Client: The target is a putative PIN family toxin-antitoxin system toxin component from an Omnitrophica bacterium, possibly just one domain: MKILFDANVIISGFVSQGYSFDVIKDAASKHEVYCTEYLLKETQKSLSTKFPLSREAINSIINTVKKQFIEGKTANTVEKISRDPKDDQILADAVTNDIDIIITGDKDLLELKNYKGIKIIMPKDYWKL

The starting minibinder is: MKKSKSMKKALDLFKEVAERQNPSLLEQYEKIFEKLSDDFLEWLYEIIKDFDDQKLFDMANTLFILFKQSGGDEEAFKEAIKKYLQ

Modelled complex:
Amino acid sequence: MKILFDANVIISGFVSQGYSFDVIKDAASKHEVYCTEYLLKETQKSLSTKFPLSREAINSIINTVKKQFIEGKTANTVEKISRDPKDDQILADAVTNDIDIIITGDKDLLELKNYKGIKIIMPKDYWKL
Amino acid sequence: MKKSKSMKKALDLFKEVAERQNPSLLEQYEKIFEKLSDDFLEWLYEIIKDFDDQKLFDMANTLFILFKQSGGDEEAFKEAIKKYLQ
């Protein structure tokens, strides 16, 4: 399956490790995990601006994501679906890359449940796949 | 494992965010909060109780880093949190 994680799940998995890190690792070994240029930039921006991490720690996380995930395309056309442009971009990127599953903890995305055939689930629901 | 009222209040704020984003966060905070005074936990609760979802998420993933950097010293940890929120 083609899987896209949102930035917050990636950050929590690499920064705090534990459950979401195990989900990311398993998904990357058993499925096709995508990372778009938009998602990578958002992840890097959040790591550098919101967390007390060294530049070296941030670079290590970003390099691991680049190495372990499949490079996806950022969508050129973004439909307004939600109040949050970041959510609209992730949905558009998921459609553009033929993603089967978005894994997120974002309430607004989770409330959609399904978008154009794309399932939207929490990290804890990954193991049900 | 018996939890104080202050500890339970602080943990409950993170519970929903942890369950949606990274369930291990809640267990990590149980271990950290067990080492903290009730006065500290009440102070922390009063700061974070009005955070929106994204701020709770950011805080939930930052506290562990700040606690480790403070060496577990409660006063150093408190100052680190204040500085982070500045």

Consultant: Every structure and binding outcome here is computed, not measured.

Client: Binder R20, in helix 1, hydrogen-bonds to the target's G105 backbone and lies against G105, K107, L110 and M122. Does R20Q make the binder less effective?

Consultant: Yes, far less effective in the prediction, so the start remains the incumbent. The mutant has no reliable pose, leaving its contacts unknown. Glutamine may cover that patch too poorly in this design.

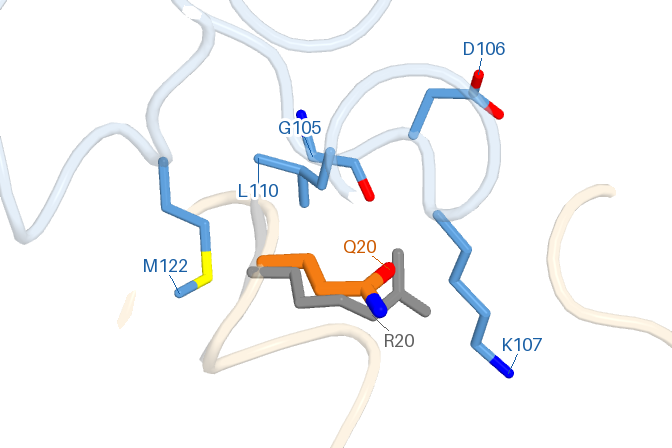
Binder R20Q, overlaid on the earlier pose, near target G105, K107, L110 and M122, with the old side chain gray, the new orange and target residues blue. Only one of the repeated predictions is pictured each time, with dashes for its possible hydrogen bonds; the text counts only contacts that most of the models share.

Client: In binder helix 4, N61 hydrogen-bonds to target S12 and S16 and touches F51; in helix 5, Y84 bonds to the target's K50 backbone. Do N61H and Y84W loosen the hold?

Consultant: No, the predicted hold becomes firmer, and this mutant is the new incumbent. H61 loses the S16 bond, keeps S12 and F51, and reaches target V15, while W84 keeps the backbone bond. A ring may suit the partly polar, partly greasy site at 61, but neither edit is tested alone.

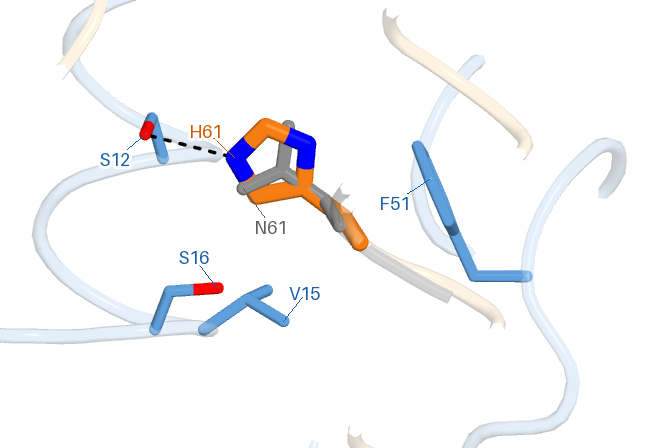
Binder N61H beside target S12, V15, S16 and F51.

Client: Binder P23, in helix 2, rests on target Y19, and binder Q54, in helix 4, hydrogen-bonds to target N8. Would P23F with Q54R bind better or worse than the incumbent?

Consultant: Worse, as modelled. F23 keeps Y19 and adds target K124, but R54 finds no lasting partner. Losing the N8 bond or proline's rigidity could outweigh the extra contact.

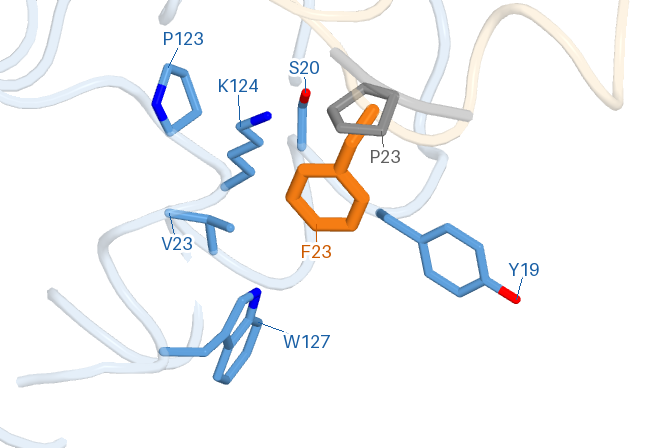
Binder P23F near target Y19, P123 and K124.

Client: Binder R20 still covers the target's G105 patch, and binder D58, in helix 4, forms a salt bridge with target K50 and touches F51. Is binding enhanced by R20Q with D58Y?

Consultant: No, predicted binding is essentially unaltered, and the incumbent stays. Q20 touches G105, K107 and M122 without L110 or the backbone bond; Y58 lies against K50 and F51 without the bridge. Since R20Q alone is so damaging in the starting design, Y58 or the edits at 61 and 84 may compensate.

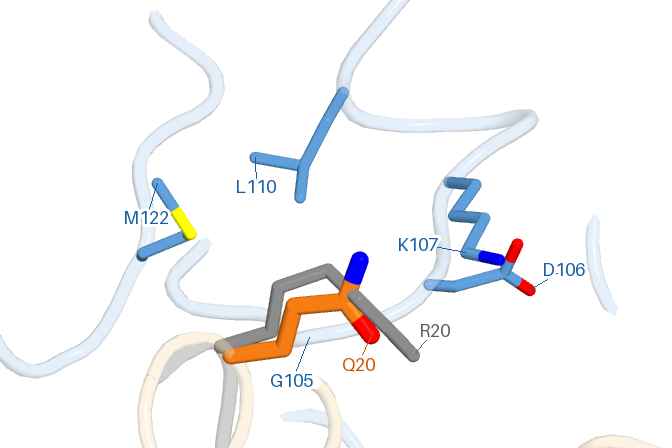
Binder R20Q beside target G105, K107, L110 and M122.

Client: Binder loop residue N22 hydrogen-bonds to the backbones of target S12, Q17, Y19 and S20, and to the S12 side chain. Binder Q28, in helix 2, bonds to the target's S16 backbone. Could N22T with Q28N boost binding?

Consultant: No, they are predicted to reduce it greatly. T22 keeps only the bonds to Y19 and S20, and the shorter N28 has no stable contact. Asparagine's amide can donate and accept several hydrogen bonds at once, which threonine probably cannot match here.

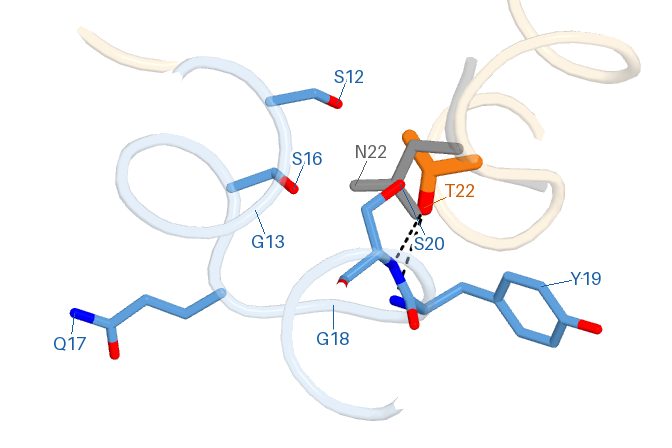
Binder N22T beside target S12, Q17, Y19 and S20.

Client: Binder Q54 bonds to target N8, and binder F57, a turn along, covers target N8, I11 and S12. Do Q54K and F57I make the binder less effective?

Consultant: Yes, less effective by prediction. K54 trades N8 for salt bridges with target D84 and D106, and I57 touches only N8. Two binder salt bridges to target K107 also vanish. The new charge pairs apparently fail to repay these losses.

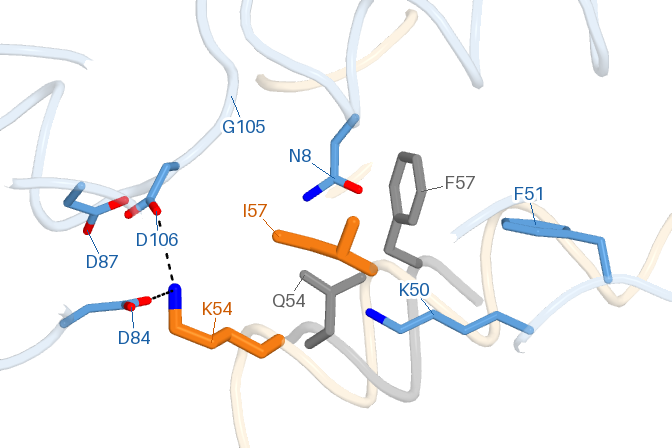
Binder F57I and Q54K near target N8, F51, D84 and D106.

Client: Binder F57 has those same partners, and L66, also in binder helix 4, leans on target P52. Do F57H and L66I reduce the hold?

Consultant: Yes, the modelled hold is reduced. H57 gains a bond to the N8 backbone but loses I11 and S12, and I66 only grazes P52. Both replacements for F57 give up I11 and S12, suggesting that this spot prefers a broad nonpolar ring.

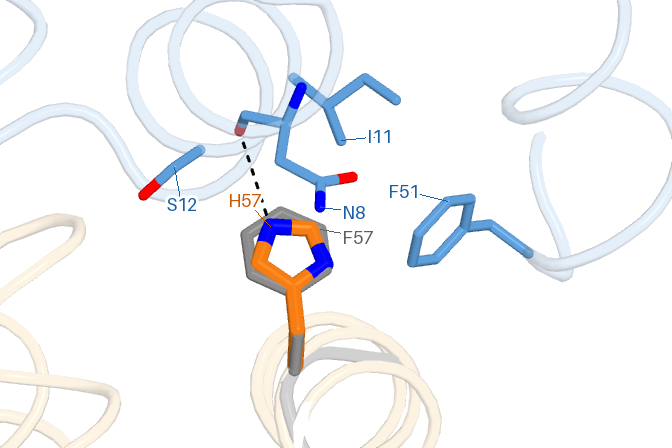
Binder F57H beside target N8, I11, S12 and F51.

Client: Binder R20 bonds to target G105 and lies along K107, L110 and M122. Would R20Y bind better or worse than the incumbent?

Consultant: Better, in the prediction, so it becomes the incumbent. Y20 loses the backbone bond yet touches all four residues. Its ring probably suits the nonpolar L110 and M122, and it removes a positive charge from beside K107. Charge relief is unlikely to be everything, since glutamine is also neutral.

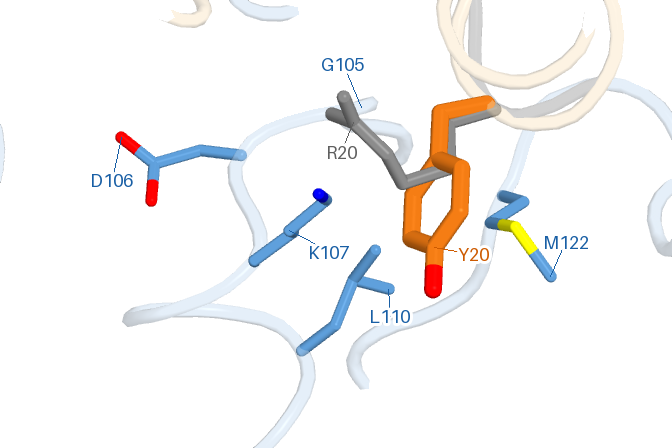
Binder R20Y beside target G105, K107, L110 and M122.

Client: Binder N22 has its web of backbone bonds, and binder T62, in helix 4, touches target P52. Is binding enhanced by N22D with T62S?

Consultant: No, predicted binding is diminished. D22 keeps target Y19 and S20 and gains S16, but loses S12 and Q17; S62 still touches P52. Aspartate cannot donate hydrogen bonds to backbone carbonyls, which may explain the thinner web, though T62S could contribute to the decline.

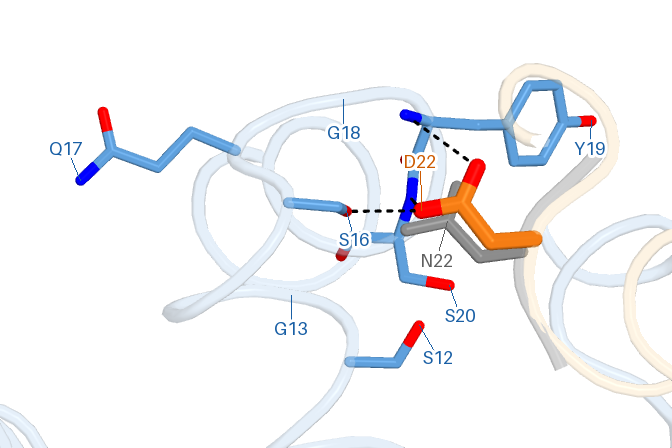
Binder N22D beside target S12, S16, Q17, Y19 and S20.

Client: Binder E16, in helix 1, forms a salt bridge with target K107, and binder Q54 bonds to target N8. Could E16L with Q54K boost binding?

Consultant: No, binding is expected to stay level, so neither edit is kept. L16 just brushes K107, K54 just brushes target D84, and binder D58 loses its bridge to target K50. The contacts don't explain the tie, but it suggests these polar links are not individually essential.

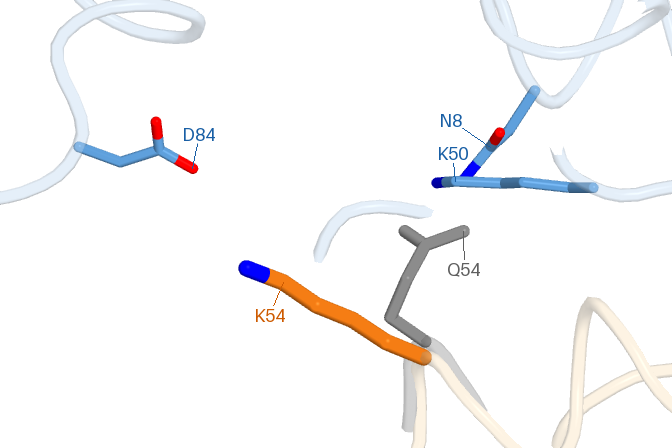
Binder Q54K near target N8, K50 and D84.

Client: Binder Q21, in helix 1, touches target G105 and bonds through its own backbone to target S20, while binder Q54 still meets target N8. Do Q21S and Q54M make the binder less effective?

Consultant: Yes, the computed loss is large. S21 keeps the backbone bond but leaves G105, and M54 holds nothing consistently. Binder N22 also loses a bond to target S12, and binder F57 leaves target I11, so the damage seems to spread to neighbours.

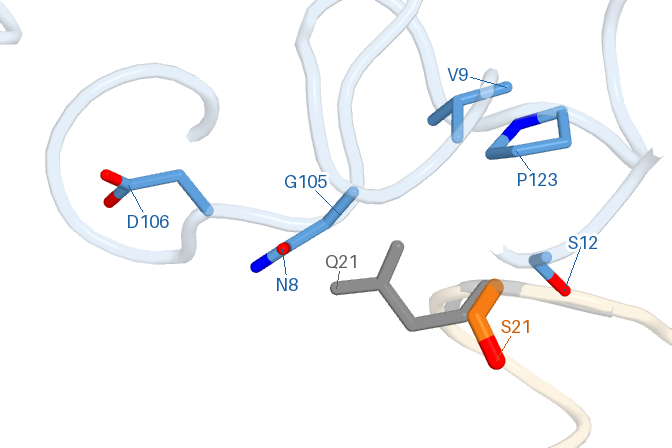
Binder Q21S near target N8, S12 and G105.

Client: Binder E19, in helix 1, touches target K124, and binder Y20 covers target G105, K107, L110 and M122. Do E19S and Y20R weaken the hold?

Consultant: Yes, the predicted hold is much weaker. S19 scarcely reaches M122 or K124. R20 regains the G105 bond but misses L110 and puts like charge beside K107, which loses its bridge to binder E16. This fits the preference for tyrosine, and removing an acid near K124 may add to the cost.

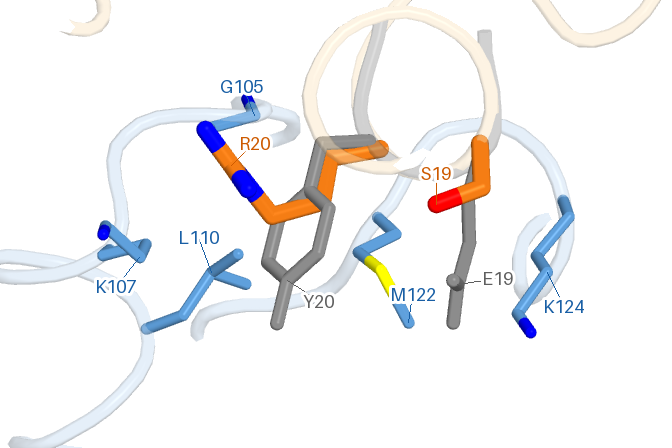
Binder Y20R and E19S near target G105, K107, L110, M122 and K124.

Client: Binder Y20 sits on that same patch, and binder T62 on target P52. Would Y20K with T62D bind better or worse than the incumbent?

Consultant: Far worse, as modelled, with no pose dependable enough to read contacts from. Lysine could repel target K107, and aspartate would set a charge against nonpolar P52; either might be responsible.

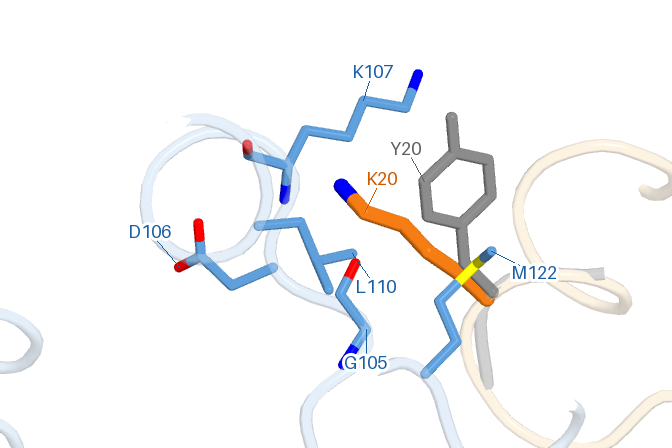
Binder Y20K, overlaid on the earlier pose, near target G105, K107, L110 and M122.

Client: Binder L25, in helix 2, only skims target S12 and S16. Is binding enhanced by L25Y?

Consultant: No, it is greatly diminished in the prediction. Y25 settles against S16, but binder N22 loses its bonds to the backbones of target S12 and Y19, despite gaining one to S16. The bulky ring probably pushes that loop out of place.

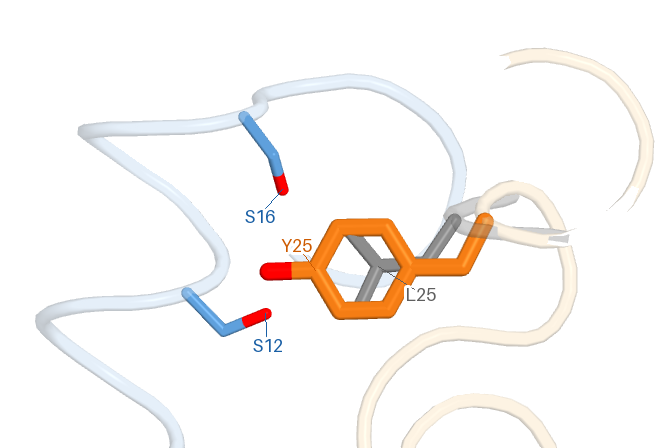
Binder L25Y beside target S12 and S16.

Client: Binder L66 leans on target P52, and binder F77, in helix 5, has no regular target contact. Could L66S with F77A boost binding?

Consultant: Yes, they are predicted to boost it, making this mutant the incumbent. Neither new residue steadily touches the target. Elsewhere, binder S24, L25 and D53 gain packing against target Y19, S16 and K107 respectively, while binder E19 and Q28 lose contacts. Smaller side chains may let the helices settle differently, but the contacts give no clear explanation.

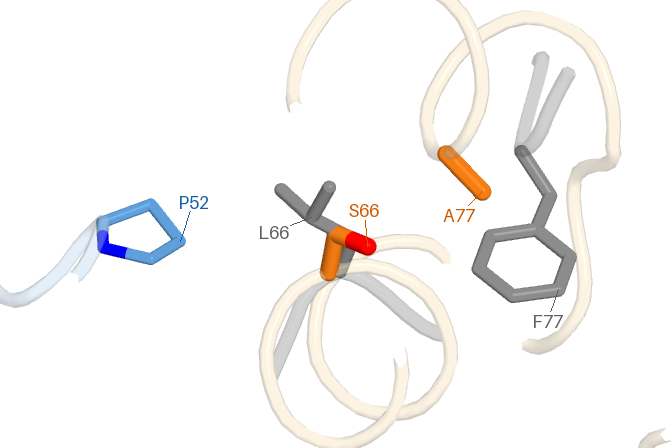
Binder L66S and F77A, shown with target P52.

Client: Binder Q54 bonds to target N8, and binder D58 forms a salt bridge with target K50. Do Q54E and D58V make the binder less effective?

Consultant: Yes, less effective by computation. E54 keeps N8 and takes over the K50 bridge, and V58 touches K50 and F51. However, binder T62 loses a bond to the K50 backbone. Moving the acid may shift helix 4, and valine is a poor helix former.

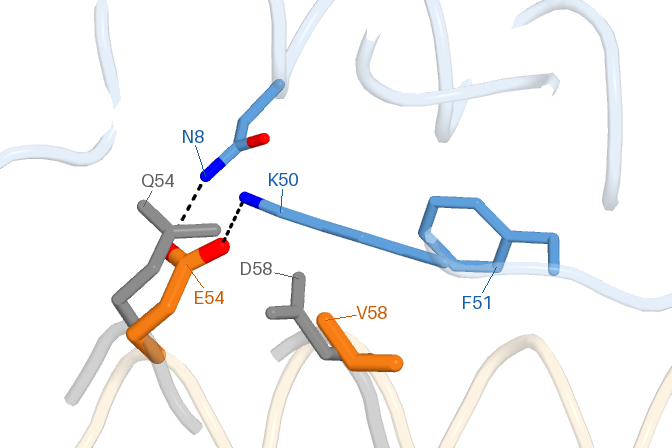
Binder D58V and Q54E beside target N8, K50 and F51.

Client: Binder T62 bonds to the target's K50 backbone and touches P52. Does T62S reduce the hold?

Consultant: Yes, the predicted hold is reduced. S62 keeps the bond but loses P52, and binder S24, L25 and D53 shed their recently gained packing. Threonine's methyl probably helps seat the helix, although serine does reach P52 in the mutant with N22D.

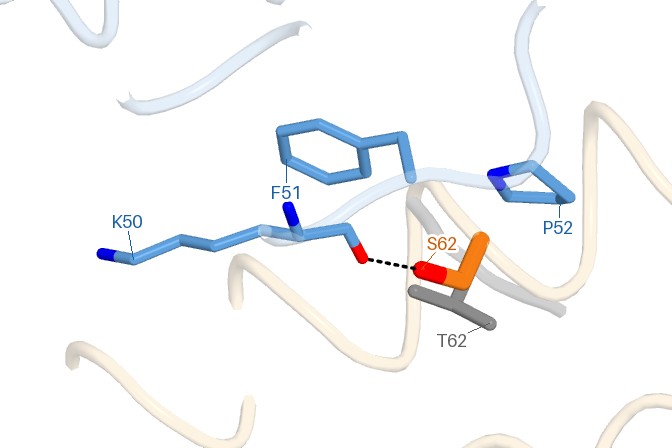
Binder T62S beside target K50, F51 and P52.

Client: Which design is best overall?

Consultant: The incumbent carrying R20Y, N61H, L66S, F77A and Y84W, predicted to bind far better than the start, with a confidently modelled interface: MKKSKSMKKALDLFKEVAEYQNPSLLEQYEKIFEKLSDDFLEWLYEIIKDFDDQKLFDMAHTLFISFKQSGGDEEAAKEAIKKWLQ

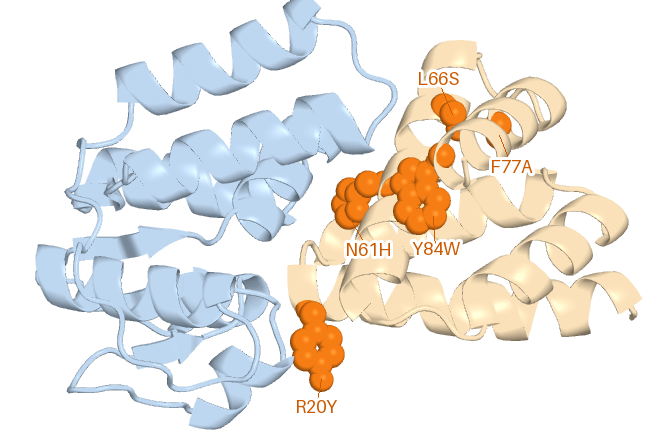
The final complex, with the target pale blue, the binder pale orange and side chains changed from the start as orange spheres.

Client: What does this target want from a binder?

Consultant: The predictions favor an uncharged aromatic at binder 20, covering target G105, K107, L110 and M122, followed by Q21 and an asparagine at 22 to bond with the target backbone at S12 and Q17 to S20. Along binder helix 4, they favor phenylalanine at 57 against target I11 and S12, threonine at 62 by target K50 and P52, and nonpolar I65, never varied, against target V15 and P52. H61 with W84, and small residues at 66 and 77, are supported only as pairs.

Binder acids at 16, 19, 53 and 58 face the target's lysines, though those at 16 and 58 appear replaceable, and no mutant replacing Q54 comes out ahead. The predictions argue against positive charge at binder 20, a bulky ring at 25, trimming 62 to serine, and anything that thins the hydrogen bonds around N22.